# Shaping a nanobody against a Bacteroidaceae Fic family protein

Target, a Fic family protein from Bacteroidaceae (possibly a single domain): MKDSYTPSHTPSDDDFTSSHDEIQNKSDIMTPQDKVFEFCKSPKSIVEIAEMLGVNDRRWVRKKYIAPFIGIKLQMTIPDEPNSQNQKYVSIEK

Starting nanobody: QVQLVESGGGLVQAEGSLRLSCLVSGDVSFFGIKGWYRQAPGKQREFVARIYFFDRLEYADSVRGRFTISKDNSKKTLYLQMGSLQPEDTAVYYCRLDLLRPYWGQGTQVTVSS

Predicted structure:
């Protein structure tokens, strides 16, 4: 009676692949990371980011889309307290 | 679960107006990128209008000045006000909500007669 969990599917990301195509490709080119970067142009909490992505698992969101990009595309507003409940993330310009 | 339901399509004469609505229902965030697309028979689905974060708006060149996208966050509803309609605007219109993955509505037919 072992249920093997088949995850509903690997997340497929929208690929940012074409810049010369017409308007329809623009709708499909923004990856989840691009959405996070655009959304965080003003400071956002993990709750807000997860809500924007429509994902309930905040730990997964942090692991997948936040932690790898700290210092690259994102910075913490409270870097000395990484686990602060008041922590927000903001995009690094340039 | 997440459902997008378009309404407001129909038959209209050239130079007429229509207002499309897209109700987003389910236990889901309405904070993703929101947009309208259309598909005429035998053609690829094409972008019409979009609301990015911070209410930045984008329109296809073919509809700029004639169509207006808007939203009501409290009703989780996206709108497309279409004015100065031409036969070339005839298509099935789809709403789209971009969360981690895109969600599409079933589409609503808009037919513009000359």
């Amino acid at each position: 009676m072992k249920d093997s969990y088949t995850p509903s599917h690997t997340p497929s990301d929208d690929d940012f692949t074409s810049s010369h195509d017409e308007i329809q490709n623009k709708s499909d080119i923004m990856t989840p990371q691009d959405k996070v970067f655009e959304f965080c142009k003003s400071p956002k909490s993990i709750v807000e980011i997860a809500e924007m992505l429509g994902v309930n698992d905040r730990r997964w969101v942090r692991k997948k889309y936040i932690a790898p990009f700290i210092g690259i595309k994102l910075q913490m507003t409270i870097p000395d307290e990484p686990n602060s409940q008041n922590q927000k993330y903001v995009s690094i310009e340039k | 679960q997440v459902q997008l339901v378009e309404s407001g399509g129909g038959l209209v004469q050239a130079e007429g107006s229509l207002r499309l609505s897209c109700l987003v229902s389910g236990d889901v965030s309405f904070f993703g990128i929101k947009g309208w697309y259309r598909q005429a028979p035998g053609k690829q689905r094409e972008f019409v209008a979009r609301i990015y974060f911070f209410d930045r708006l984008e329109y296809a060149d073919s509809v700029r000045g004639r169509f207006t996208i808007s939203k009501d966050n409290s009703k989780k509803t996206l709108y497309l006000q279409m004015g100065s309609l031409q036969p070339e605007d005839t298509a099935v219109y789809y709403c789209r909500l971009d969360l981690l993955r895109p969600y599409w509505g079933q589409g609503t037919q808009v037919t513009v007669s000359s």

The site on the target is largely helical. It mixes charged residues (Asp28, Lys35, Glu38, Glu51) with nonpolar and aromatic ones (Pro32, Phe39, Met52, Leu53, Trp60, Tyr65), bordered by loop residues such as Asn25, Gly54 and Asn56.

Every structure here, and every verdict on whether binding rises, falls or holds, comes from computation rather than measurement. Residues are numbered sequentially along each chain, not by an antibody scheme. All substitutions are in the nanobody, and each candidate is built from and compared with the running best, initially the starting design.

## Candidate 1

Q: What happens on changing phenylalanine 53 to methionine and arginine 101 to histidine?

A: Predicted affinity is far lower, with no reliable bound structure. Phe53 in CDR2 lies against the target's Lys35, Glu38, Phe39 and Met52, while Arg101 in CDR3 has no stable partner. Losing the ring is the likelier cause, though the pair cannot be separated.

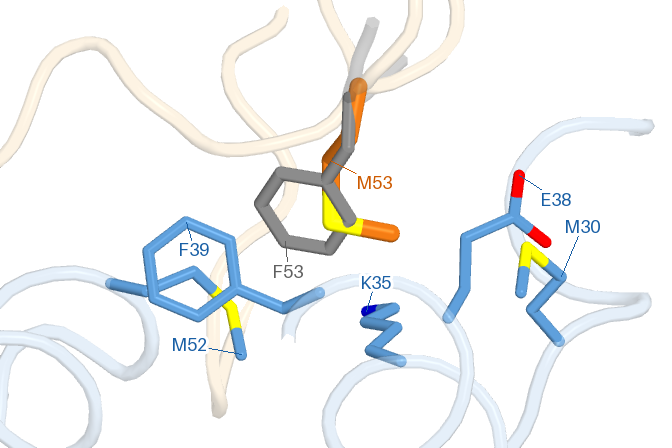
Phenylalanine 53 to methionine near target Lys35, Glu38, Phe39 and Met52, with the old side chain gray, the new one orange and target residues blue. Throughout, dashed lines are the polar contacts of just the one model drawn; only those that persist from model to model count as bonds in the text.

## Candidate 2

Q: How does CDR1 take serine 29 to histidine and isoleucine 33 to tyrosine?

A: Computed binding goes down sharply, and the placement becomes uncertain. Ser29 hydrogen-bonds to the backbone of target Glu51, and Ile33 grazes target Met30 and Lys35. Either larger ring may crowd the interface.

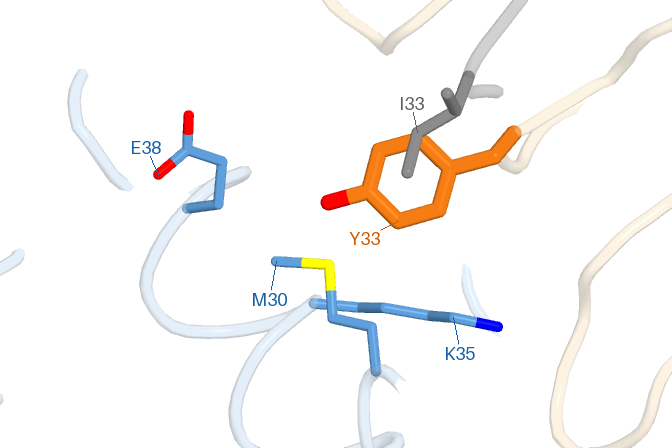
Isoleucine 33 to tyrosine beside target Met30, Lys35 and Glu38.

## Candidate 3

Q: What does phenylalanine 31 to isoleucine do?

A: Predicted affinity increases. In CDR1, Phe31 rests on target Glu51, whereas Ile31 meets target Phe39 and Met52 as the nanobody shifts. The smaller side chain may fit this nonpolar patch more easily. This becomes the running best.

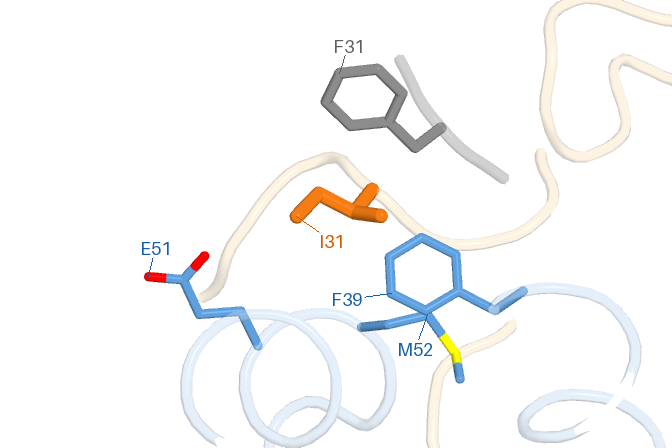
Phenylalanine 31 to isoleucine with target Phe39, Glu51 and Met52.

## Candidate 4

Q: What follows from arginine 96 to tyrosine and leucine 100 to glycine in CDR3?

A: The pair is predicted to be very harmful, leaving no dependable pose. Arg96 forms a salt bridge with target Asp28, and Leu100 nestles among target Pro32, Leu53, Val55, Trp60 and Tyr65. Tyrosine lacks the charge and glycine lacks a side chain, so either loss could be responsible.

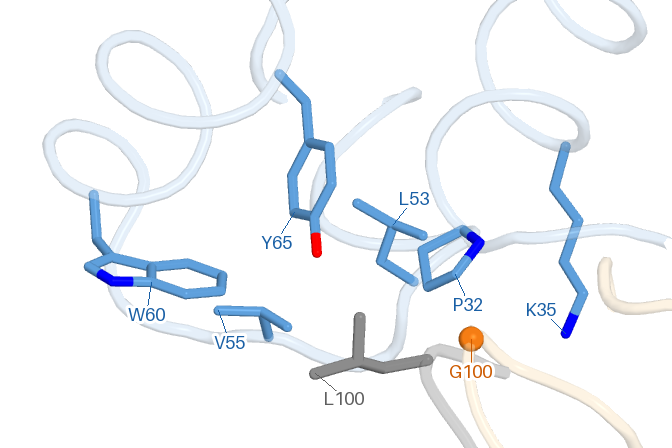
Leucine 100 to glycine, overlaid on the earlier pose, among target Pro32, Leu53, Val55, Trp60 and Tyr65.

## Candidate 5

Q: And glutamate 58 to aspartate with leucine 100 to tryptophan?

A: Predicted affinity decreases steeply, and no convincing complex emerges. Glu58 in CDR2 makes no lasting contact, which points toward position 100. Tryptophan may be too bulky for leucine's pocket and could disturb the backbone hydrogen bond to target Leu53.

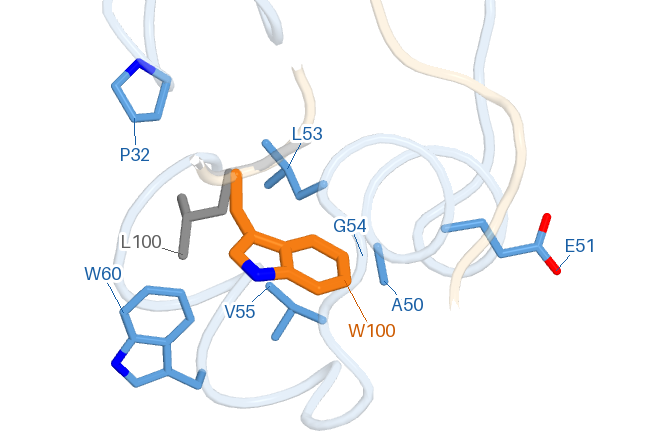
Leucine 100 to tryptophan, overlaid on the earlier pose, near target Pro32, Leu53, Val55 and Trp60.

## Candidate 6

Q: How do isoleucine 31 to lysine and leucine 99 to alanine fare?

A: Computed binding goes up. Lys31 gives up target Phe39 and lies along Glu51 and Met52, perhaps suiting a spot both acidic and nonpolar. Ala99 in CDR3 keeps the backbone hydrogen bond to target Lys35 and touches Leu53 in place of Gly54. The pose also moves, bringing the nanobody's Tyr52 against target Glu38. Credit cannot be divided, and both substitutions are carried forward.

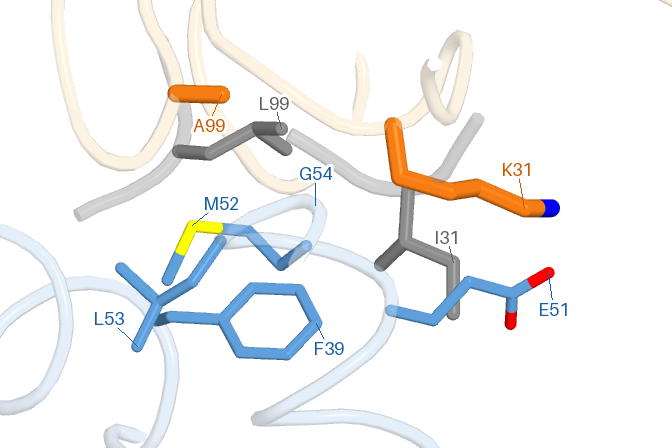
Isoleucine 31 to lysine and leucine 99 to alanine, with target Phe39, Glu51, Met52, Leu53 and Gly54.

## Candidate 7

Q: What comes of aspartate 27 to serine and arginine 50 to glycine?

A: Predicted affinity is higher. In CDR1, position 27 trades a faint contact with target Asn56 for one with Gly54. In CDR2, Gly50 gives up arginine's hydrogen bond to target Ser27 and salt bridge to target Asp28. The nanobody repositions, and its Tyr52 leaves target Glu38. These contacts do not explain the gain, but both substitutions enter the running best.

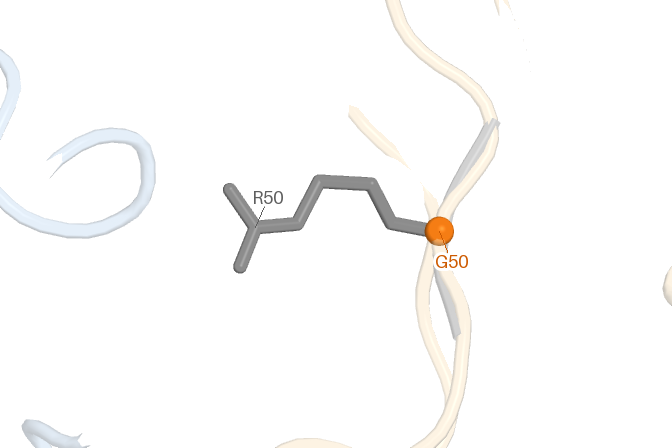
Arginine 50 to glycine, with the old binder overlaid on the new pose and no target residue close enough to draw.

## Candidate 8

Q: What is the effect of serine 27 to glutamine and aspartate 98 to tryptophan?

A: Computed binding goes down a long way, without a trustworthy pose. The nanobody's Ser27 only brushes target Gly54, but Asp98 in CDR3 forms a salt bridge with target Lys35. Replacing that charge with a large ring is the more plausible problem.

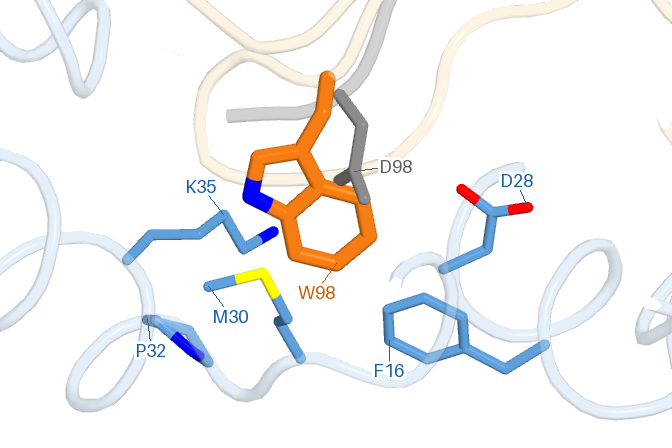
Aspartate 98 to tryptophan, overlaid on the earlier pose, near target Asp28, Met30, Pro32 and Lys35.

## Candidate 9

Q: What about phenylalanine 54 to tryptophan and leucine 100 to tyrosine?

A: Predicted affinity is much lower. In CDR2, Trp54 keeps target Ser42 and exchanges Lys41 for Phe39 and Lys44. Leu100 here touches target Pro32 and Tyr65; Tyr100 adds Pro11, Leu53, Val55 and Trp60, plus backbone hydrogen bonds to Lys35 and Leu53. However, the pose shifts and the nanobody's Lys31 loses target Met52. The larger rings may gain local contact at the expense of overall fit.

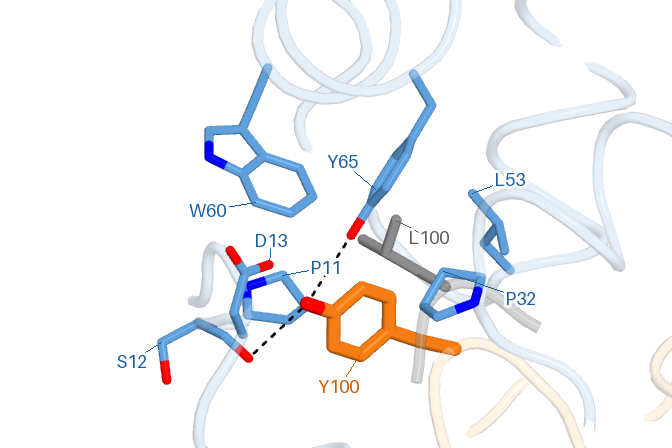
Leucine 100 to tyrosine near target Pro11, Pro32, Leu53, Trp60 and Tyr65.

## Candidate 10

Q: Where do isoleucine 33 to threonine and aspartate 98 to glutamate lead?

A: They are predicted to be strongly harmful, and the binding mode is unresolved. Ile33 and Asp98 both lean on target Lys35. Threonine offers less nonpolar surface, and glutamate keeps the charge but lengthens its reach, so geometry around this lysine may matter as much as charge.

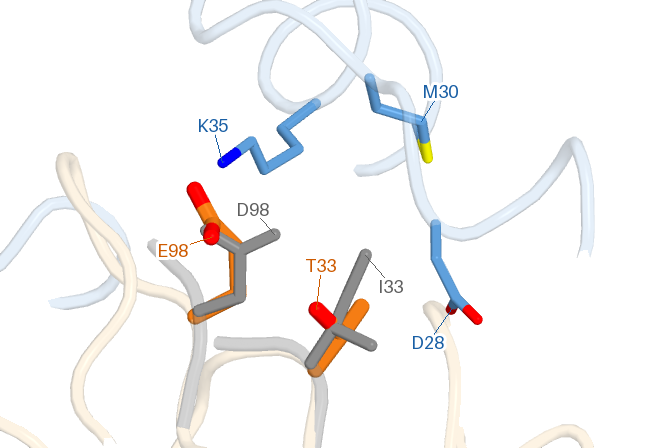
Isoleucine 33 to threonine and aspartate 98 to glutamate, overlaid on the earlier pose, with target Asp28, Met30 and Lys35.

## Candidate 11

Q: What if the substitutions are serine 29 to aspartate and phenylalanine 53 to aspartate?

A: Predicted affinity decreases greatly, with no credible placement. Ser29 hydrogen-bonds to the backbone of target Glu51 and Met52, and Phe53 covers the patch around target Phe39. The substitutions remove that ring and would put negative charges near target Glu51 and Glu38, where repulsion is plausible.

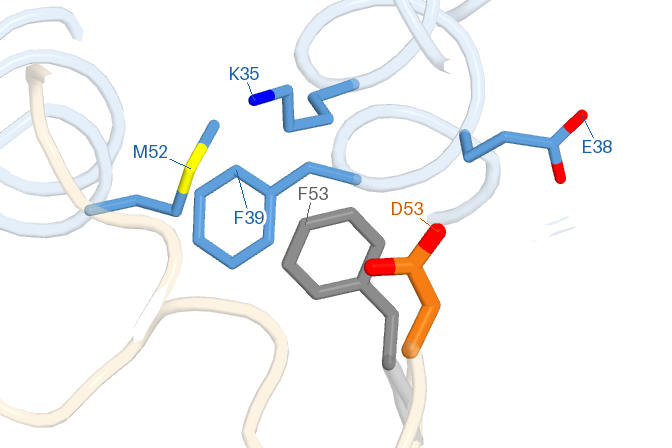
Phenylalanine 53 to aspartate, overlaid on the earlier pose, beside target Lys35, Glu38, Phe39 and Met52.

## Candidate 12

Q: How does the design respond to glycine 32 to tryptophan and phenylalanine 53 to tyrosine?

A: Computed binding goes down heavily, and no firm pose results. Gly32 in CDR1 just reaches target Met52, where tryptophan may find no room. Tyr53 keeps a ring but adds a hydroxyl, whose own effect cannot be read from this pair.

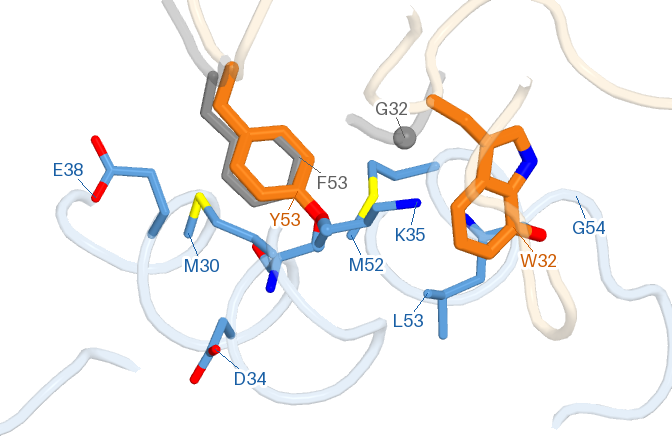
Glycine 32 to tryptophan and phenylalanine 53 to tyrosine near target Lys35, Glu38, Met52 and Leu53.

## Candidate 13

Q: What results from serine 27 to aspartate and valine 28 to isoleucine?

A: The pair is predicted to be helpful. The restored Asp27 hydrogen-bonds to target Asn56, replacing serine's glancing contact with Gly54. Val28 has no consistent partner, while the longer Ile28 lightly meets target Gly54. Together they may secure this edge of CDR1, and both are kept in the running best.

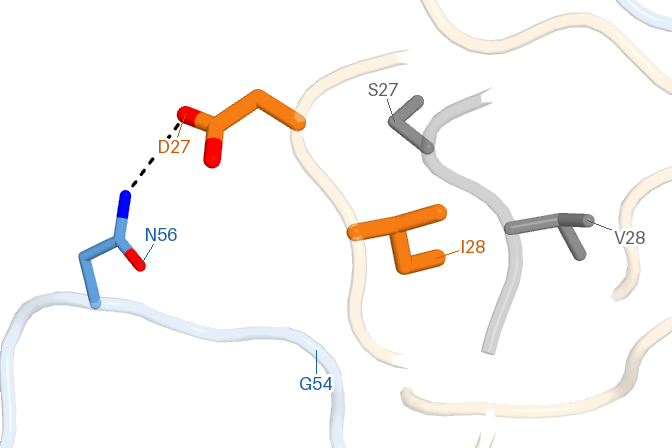
Serine 27 to aspartate and valine 28 to isoleucine, with target Gly54 and Asn56.

## Candidate 14

Q: What do lysine 31 to asparagine and alanine 99 to leucine bring?

A: Predicted affinity is far lower. The shorter Asn31 hardly reaches target Glu51 and Met52. Leu99 keeps alanine's contacts and adds target Gly54, but the pose moves and the nanobody's Asp27 loses its bond to target Asn56. Weaker packing at 31 or extra bulk at 99 could unsettle CDR1.

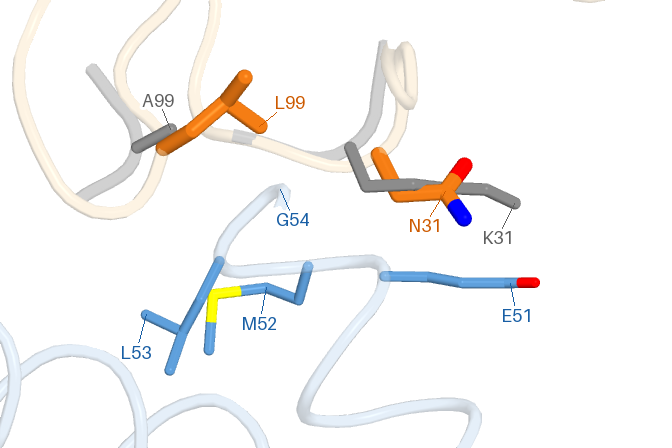
Lysine 31 to asparagine and alanine 99 to leucine beside target Glu51, Met52, Leu53 and Gly54.

## Candidate 15

Q: How do arginine 96 to tyrosine and arginine 101 to isoleucine work out?

A: Computed binding goes down substantially. Tyr96 touches target Ser27 but forfeits the salt bridge to Asp28, while position 101 skims target Lys35 before and after. The nanobody's Asp27 and Ile33 also lose target Asn56 and Lys35, respectively. The missing salt bridge is a likely contributor.

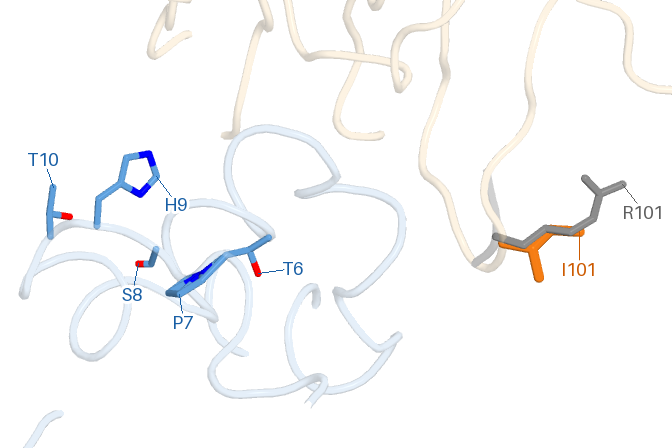
Arginine 101 to isoleucine near target Thr6, Pro7, Ser8, His9 and Thr10.

## Candidate 16

Q: What happens with serine 29 to phenylalanine and phenylalanine 54 to leucine?

A: A large decrease in affinity is predicted, with no well-defined complex. Phe29 lacks the hydroxyl that bonds to the backbone of target Glu51, and Leu54 lacks the flat ring that rests on target Lys41 and Ser42. Either could matter.

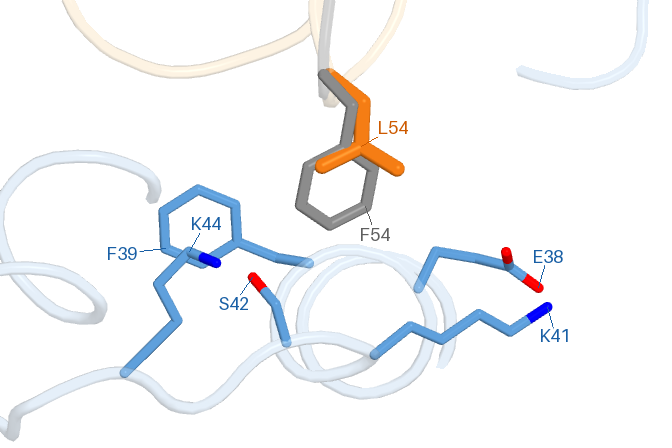
Phenylalanine 54 to leucine, overlaid on the earlier pose, near target Phe39, Lys41, Ser42 and Lys44.

## Candidate 17

Q: What does lysine 31 to phenylalanine do alone?

A: It is predicted to be very harmful, and the pose becomes unreliable. Lys31 lies along target Glu51 and Met52, and restoring the original ring is the only change. Since isoleucine also outperforms phenylalanine here, poor fit of the ring is a more consistent explanation than lost charge alone.

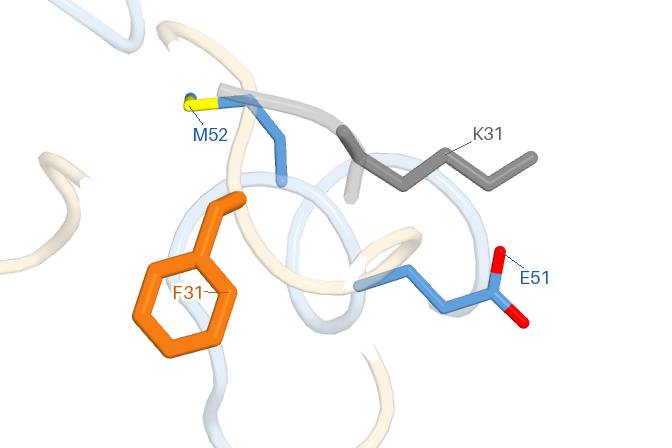
Lysine 31 to phenylalanine beside target Glu51 and Met52.

## Candidate 18

Q: What follows from isoleucine 28 to tyrosine and aspartate 98 to isoleucine?

A: Predicted affinity decreases sharply, leaving the placement in doubt. Ile28 has only a light touch on target Gly54, whereas Asp98 pairs with target Lys35. Isoleucine cannot form that salt bridge, though added bulk at 28 may also count.

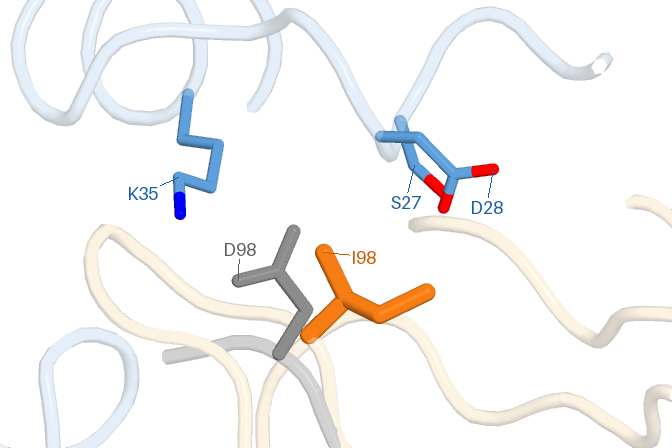
Aspartate 98 to isoleucine, overlaid on the earlier pose, with target Ser27, Asp28 and Lys35.

## Candidate 19

Q: How do tyrosine 52 to glycine and alanine 99 to proline fare?

A: Computed binding goes far down, and no secure pose is found. Tyr52 in CDR2 hydrogen-bonds to target Asn25 and rests on target Ser27, which glycine could not reproduce. Proline may bend CDR3 enough to disrupt the backbone hydrogen bond from position 99 to target Lys35.

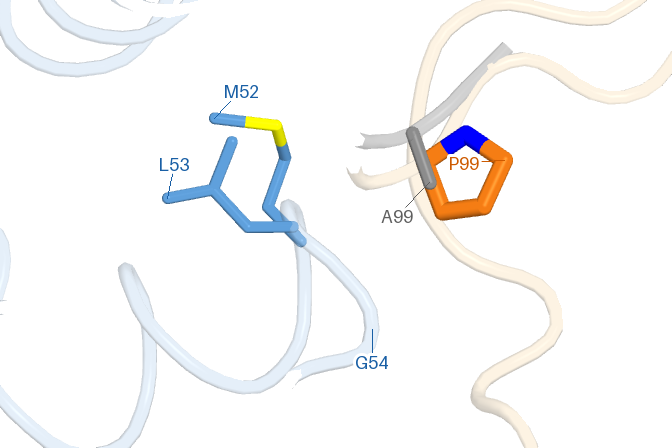
Alanine 99 to proline, overlaid on the earlier pose, near target Met52, Leu53 and Gly54.

## The resulting design

Candidate 13 is the overall best, with a confidently modelled interface and far higher predicted affinity than the start. Its net substitutions are valine 28 to isoleucine, phenylalanine 31 to lysine, arginine 50 to glycine and leucine 99 to alanine.

Final nanobody: QVQLVESGGGLVQAEGSLRLSCLVSGDISFKGIKGWYRQAPGKQREFVAGIYFFDRLEYADSVRGRFTISKDNSKKTLYLQMGSLQPEDTAVYYCRLDALRPYWGQGTQVTVSS

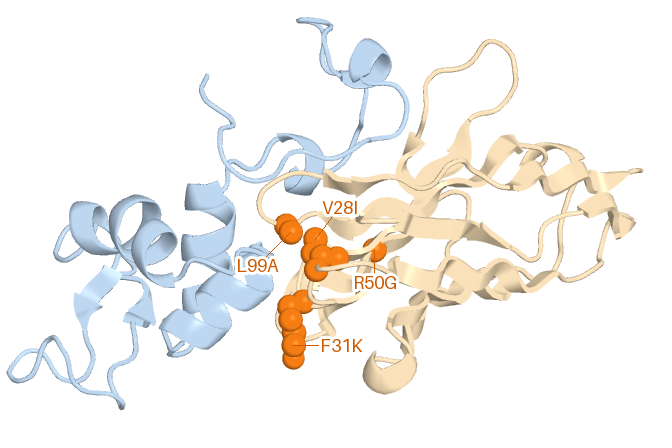
The final complex, with the target pale blue, the nanobody pale orange and side chains that differ from the start as orange spheres.

## What this target wants

In CDR3, the predictions favor a positive Arg96 opposite target Asp28 and a short, negative Asp98 opposite target Lys35. They favor a small Ala99 whose backbone bonds to that lysine, and a medium-sized nonpolar Leu100 among target Pro32, Leu53, Val55, Trp60 and Tyr65.

In CDR2, they favor aromatic side chains: Tyr52 at target Asn25 and Ser27, Phe53 over Lys35, Glu38, Phe39 and Met52, and Phe54 on Lys41 and Ser42. Position 50 does not appear to need its salt bridge. Framework residues Tyr37 and Phe47 extend the modelled interface to target Asp28, Gln24 and Asn25.

In CDR1, they favor hydrogen bonds from Asp27 to target Asn56 and from a small Ser29 to the backbone of target Glu51. Ile33 supplies nonpolar contact with target Lys35, and position 31 prefers a nonaromatic side chain that reaches target Met52, such as lysine or isoleucine.

The predictions disfavor new rings in CDR1, glycine or larger aromatics at 100, and disruption of the two CDR3 salt bridges. Only the comparisons of phenylalanine with isoleucine and lysine at 31 rest on single substitutions; the other preferences are inferred from paired changes and modelled contacts.